# Side-chain preferences of a minibinder against an Acetobacteraceae toxin

The target was a toxin from Acetobacteraceae, or possibly one domain of it.

Target sequence: MPSYTLSGEADSDVQAIIALSIRNWGWARAERYILDLHTAFETLGTYPDMGADIGDLRTGYFRFVHDSHAVLYRKTGEGIFIVRVLHQRQEPKHYL

Starting minibinder sequence: MDPKFLPAEFARIMFEGAKEGMRELAEKDGIDVSEDELNDMADEGMASLYRSRAERVRRAAAQ

Predicted structure:
Amino acid sequence: MPSYTLSGEADSDVQAIIALSIRNWGWARAERYILDLHTAFETLGTYPDMGADIGDLRTGYFRFVHDSHAVLYRKTGEGIFIVRVLHQRQEPKHYL
Amino acid sequence: MDPKFLPAEFARIMFEGAKEGMRELAEKDGIDVSEDELNDMADEGMASLYRSRAERVRRAAAQ
Repeated sequence: MPSYTLSGEADSDVQAIIALSIRNWGWARAERYILDLHTAFETLGTYPDMGADIGDLRTGYFRFVHDSHAVLYRKTGEGIFIVRVLHQRQEPKHYL
Repeated sequence: MDPKFLPAEFARIMFEGAKEGMRELAEKDGIDVSEDELNDMADEGMASLYRSRAERVRRAAAQ
């Protein structure tokens, strides 16, 4: 049972993160980060309350920081729906 | 039995991101690569990634 799904925008966000990681660190280190990111998504889907409620910005939205990236998501009946994956310095309001 | 694997959607995302990263790395180094070469490199990267995923799953089950 998948614990998370990605929006089209989050899909693109993750592709860019992967590309940048390989460019900056090479495949071996990027591979480790990529697998850790997937694991973080699965964990967050299992424990959706781990993120901070940012409902004051957008009702029903949550934010969880994993390493250098913030995962913006909504809870679903079976896990989470990841809306965006941003560098933690990026302001969520500009991407929601 | 379904192996411990990445969801198909995430695997596609990784393949496409890997190609772009490898393309950018080649451009940075002034190396010309064909689309077929990039596809082969990304396929090899995915094979490596699946091996690493399987190893992580085996280690977690042993602990």

All structures and outcomes described here were computed rather than measured, and remain plausible but untested predictions.

## The loop and second helix against target L35

In the first round, the substitution L6F in the binder's N-terminal loop was predicted to boost binding. Leucine had rested against target H38 alone, whereas phenylalanine reached both H38 and L35, suggesting that the larger ring covered this patch more fully. Nearby, binder P7 gained contact with target Y4, and binder E9 met target L6 and hydrogen-bonded to its backbone, although binder A18 lost target W27. L6F was carried forward.

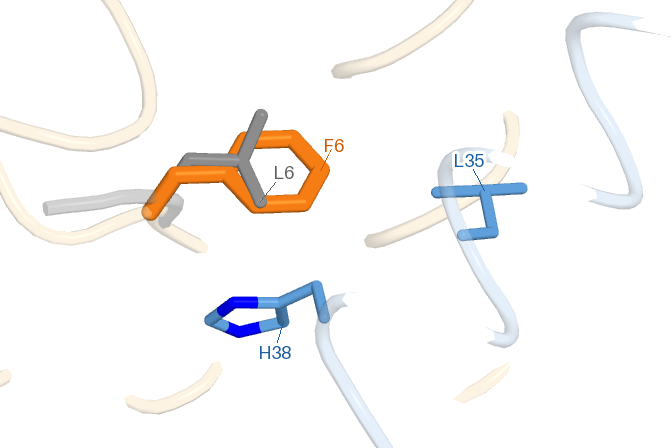
Binder L6F beside target L35 and H38, with the old side chain in gray, the new one in orange and target residues in blue. In every panel, a dashed line is a polar contact in that particular model; the text counts only contacts that most of the models share.

Round 2 combined L49F and R56K in the binder's second helix, and predicted affinity decreased sharply relative to the best design so far. L49 had lain against target W27, E31, I34 and L35, but phenylalanine retained only E31 and L35. Lysine lost the salt bridge from R56 to target D36 and most of its contact with L35. The ring may have fitted poorly where a branched side chain had sat, but the two effects could not be separated. Neither substitution was kept.

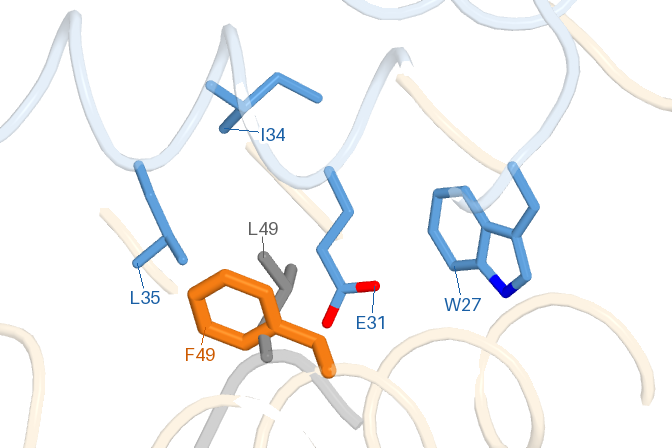
Binder L49F among target W27, E31, I34 and L35.

## Contacts with target R23 and E31

E24L, made in the binder's first helix in round 3, increased predicted affinity and was retained. Both side chains lay against target R23, so the contacts did not explain the gain. Glutamate had formed no salt bridge there, and leucine may have been a better partner for the aliphatic stem of the arginine.

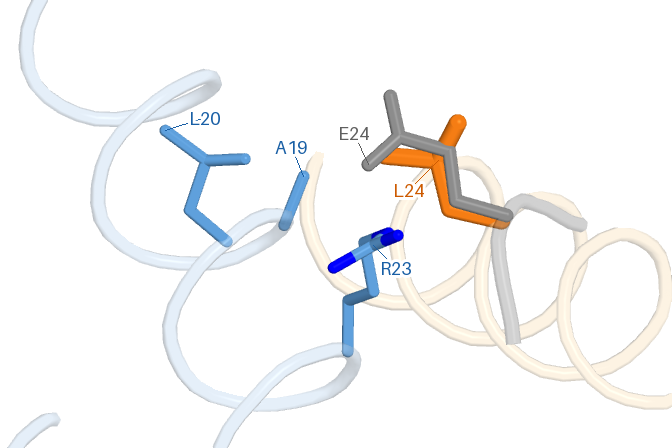
Binder E24L near target A19, L20 and R23.

Round 4 introduced S48T in the second helix, and the variant was predicted to bind worse. Serine had touched target W27 and hydrogen-bonded to target E31, while threonine only grazed both. Although threonine also carries a hydroxyl, its added methyl group may have prevented the orientation that this bond required. Serine was kept.

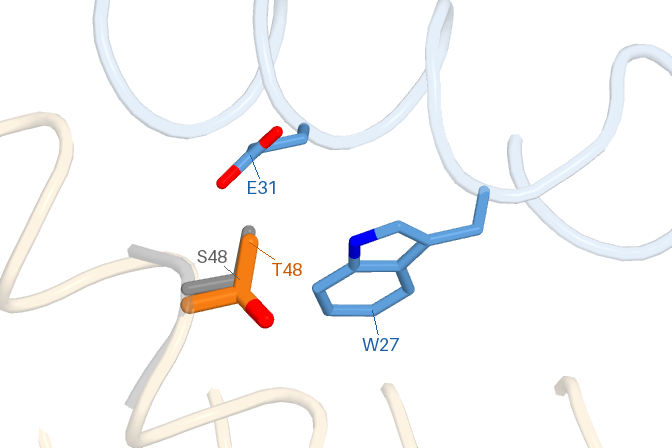
Binder S48T with target W27 and E31.

## Around the rings of target H38 and W27

In round 5, the loop substitution F6Y was predicted to diminish binding and was set aside. Tyrosine still contacted target L35 and H38, but binder F10 lost its contact with target I34. The extra hydroxyl may have been costly to shield from water, or may have shifted the neighbouring side chains.

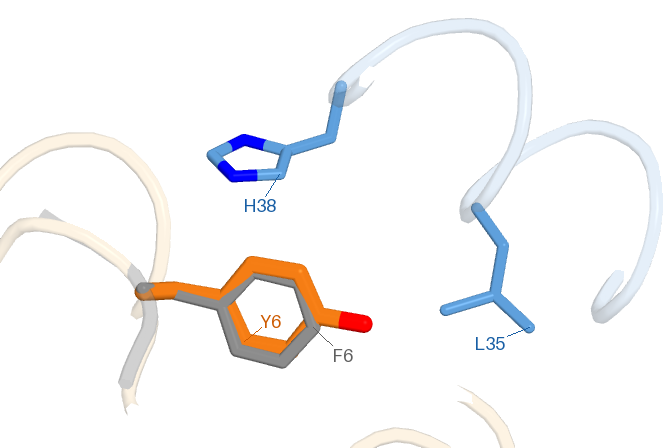
Binder F6Y beside target L35 and H38.

Predicted affinity also decreased with S48R in round 6, leaving the best design so far unchanged. Arginine stayed against target W27 but formed no salt bridge with target E31, despite their opposite charges. E31 lost its hydrogen bonds to both the serine and the backbone of binder L49. Together with S48T, this suggested that the position depended on a small, precisely placed hydrogen-bond donor.

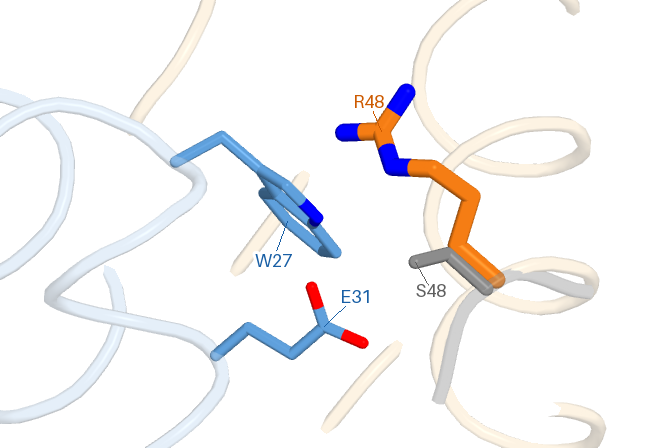
Binder S48R with target W27 and E31.

## Side-chain size near target I22 and H38

Round 7 placed G21L in the first helix, and the design was predicted to bind far worse. Glycine had made only glancing contact with target A19, I22 and R23. The leucine variant could not be placed reliably on the target, so its contacts were unknown. One possible explanation was that the helices approached too closely here to admit a bulky side chain. Glycine was retained.

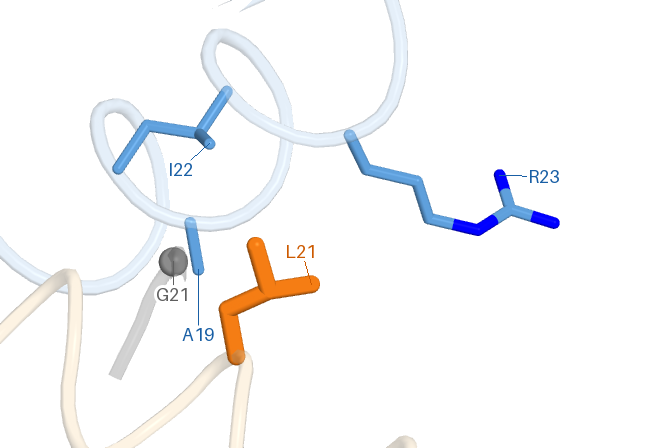
Binder G21L with target A19, I22 and R23.

In round 8, F6V lowered predicted affinity and was discarded. Valine no longer reached target L35 and only brushed H38. Binder P7 and E9 also lost their packing against target Y4 and L6, respectively. New contacts from binder M14 to target I18 and from binder R56 to the backbone of target R32 apparently did not compensate. Valine seemed too short to support the loop as phenylalanine had.

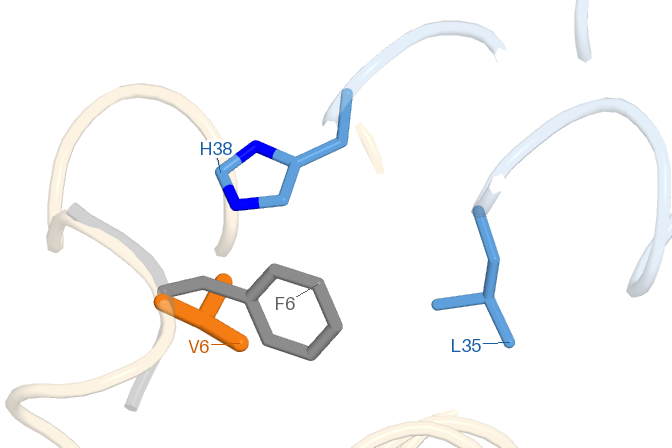
Binder F6V beside target L35 and H38.

## The first helix along target D11 to W27

Round 9 paired E16L with M22F, which together were predicted to boost binding. Like the glutamate before it, binder L16 lay against target Q15. Binder F22 kept methionine's contact with target W27 and added target I22, a hydrophobic pair well suited to an aromatic ring. That contact offered a plausible explanation, but neither substitution was tested alone. Both entered the best design so far.

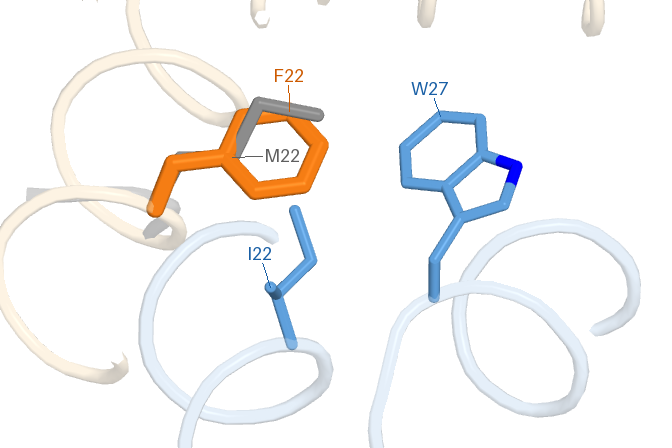
Binder M22F with target I22 and W27.

E20A, in round 10, left predicted affinity essentially unchanged. Glutamate had rested on target A19, which alanine scarcely reached. Since the methyl group of A19 offers a carboxylate no polar partner, this contact probably contributed little. The substitution was not adopted.

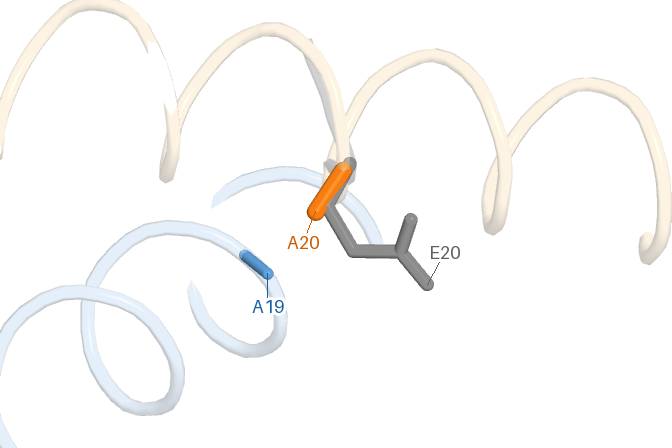
Binder E20A opposite target A19.

With E9K and L24F in round 11, the design was predicted to bind worse. Lysine replaced an unfavourable pairing of like charges with a salt bridge to target D11 and preserved the hydrogen bond to the backbone of target L6. Phenylalanine added target A19 and L20 to the existing R23 contact. However, binder positions 9 and 13 both lost their packing against target L6. These largely attractive changes did not readily explain the decline, which could not be assigned to either substitution. Both were dropped.

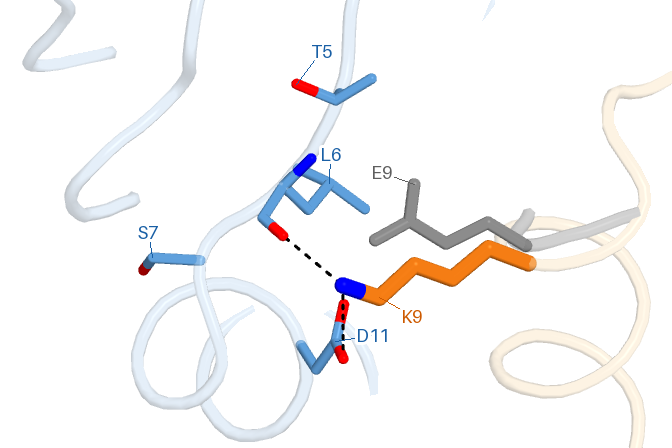
Binder E9K near target T5, L6, S7 and D11.

Round 12 combined F22V and L24D, and predicted affinity fell steeply. Valine lost target W27 and retained only marginal contact with I22. Binder S48 also parted from W27, although binder A18 gained contact with it. Aspartate remained against target R23 without forming a salt bridge. Both substitutions removed nonpolar surface, a likely cause of the loss, though their separate shares were unknown. F22 and L24 stayed.

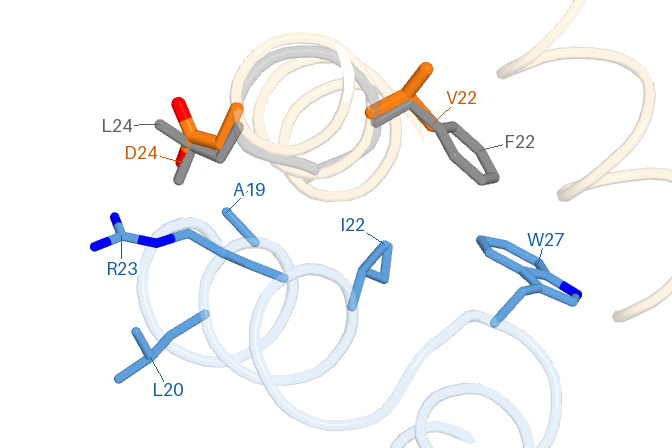
Binder L24D and F22V along target A19, L20, I22, R23 and W27.

## The salt bridges of the second helix

In round 13, R53V was predicted to diminish binding and was not kept. Arginine had formed a salt bridge with target E42, whereas the short, uncharged valine merely skimmed target L35. Binder P7 also lost target H38, while binder M14 gained target I18. The result suggested that the reach and charge of arginine were useful here.

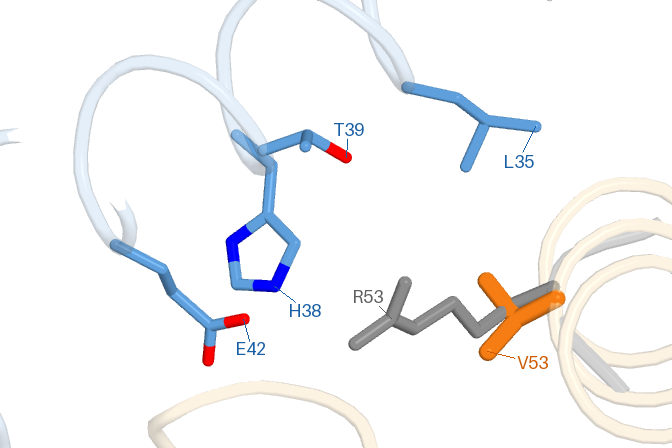
Binder R53V with target L35, H38, T39 and E42.

The charge reversal R56D, in round 14, was predicted to bind about as well as the best design so far. Arginine had touched target L35 and paired with target D36. Aspartate gave up both and formed a salt bridge with target R32 instead. With both charges available nearby on the target, one ion pair apparently replaced the other. R56 was retained.

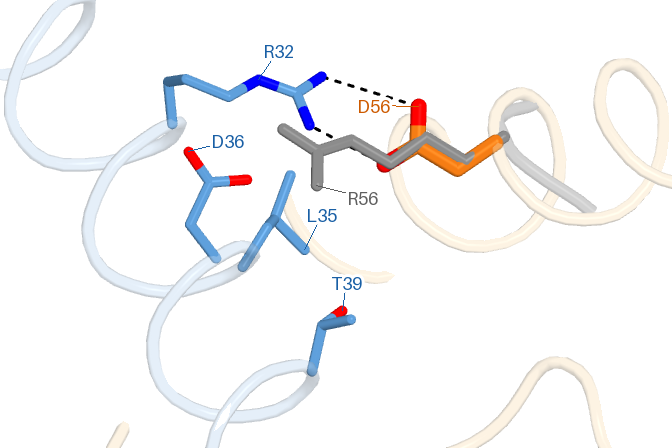
Binder R56D among target R32, L35, D36 and T39.

## The binder's N-terminal loop

Round 15 tested F6Q, and predicted affinity decreased. Where phenylalanine had spanned target L35 and H38, glutamine found no stable partner, and binder E9 and I13 lost their packing against target L6. A flexible, polar amide seemed a poor replacement for the flat nonpolar ring, and F6 remained.

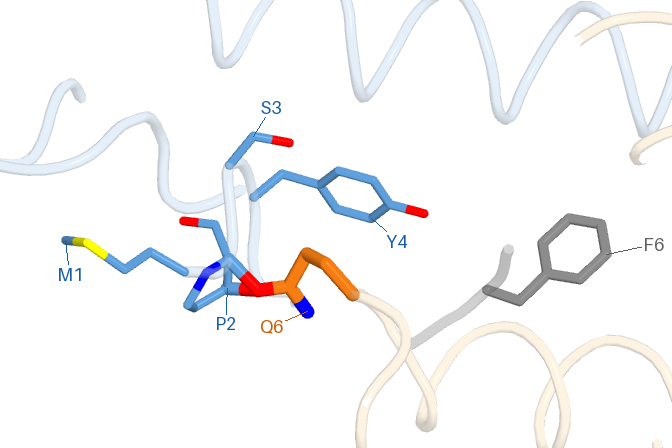
Binder F6Q, with the old binder laid onto the new pose and target M1, P2, S3 and Y4 drawn.

In round 16, F5L was predicted to boost binding and was adopted. The backbone of binder F5 had hydrogen-bonded to target H38, whereas L5 made only faint contact with that residue. The contacts therefore did not account for the gain, although a smaller side chain might have let the loop settle more easily.

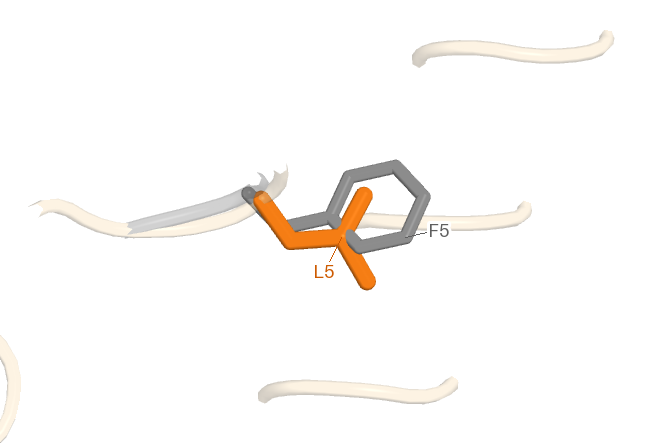
Binder F5L, with no target residue close enough to be drawn.

## The interface as a whole

The highest-ranked design in the series carried F5L, L6F, E16L, M22F and E24L. It was predicted to bind far better than the starting design, and its interface was modelled with confidence.

Final sequence: MDPKLFPAEFARIMFLGAKEGFRLLAEKDGIDVSEDELNDMADEGMASLYRSRAERVRRAAAQ

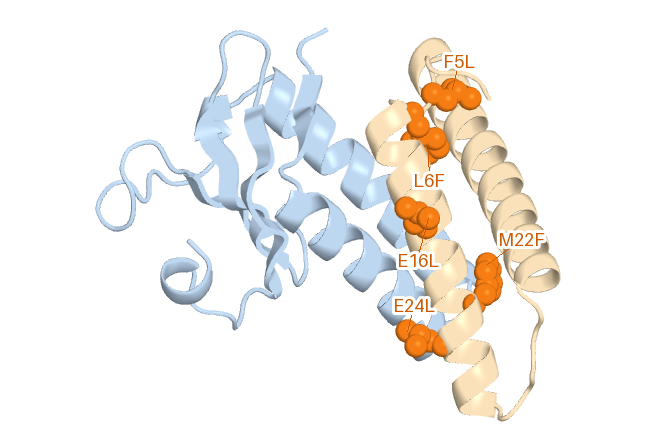
The whole final complex, with the target in pale blue, the binder in pale orange and side chains that differ from the start as orange spheres.

Against this target, the predictions favoured an extended nonpolar face supported by specific polar contacts. In the loop, phenylalanine at binder position 6 spanned target L35 and H38 and outranked leucine, tyrosine, valine and glutamine, while leucine was preferred to phenylalanine at position 5. In the first helix, binder F10 met target Y4, I34, H38 and F41, binder I13 met target L6, D11, V14 and Q15, and binder R12 paired with target D11, although none of these three was varied. Further along, the favoured arrangement was glycine at 21, leucine at 24, and leucine at 16 together with phenylalanine at 22 against target I22 and W27.

In the second helix, the predictions favoured serine at 48 to hydrogen-bond with target E31 and arginine at 53 to reach target E42. Leucine at 49 sat among target W27, E31, I34 and L35, though it was only replaced as part of a pair. Binder positions 20 and 56 tolerated alanine and aspartate, respectively. The changes most strongly disfavoured were leucine at 21, the loss of nonpolar bulk at 22 and 24 together, and L49F combined with R56K. An opposite charge near a target residue was not, by itself, a reliable guide to better predicted binding.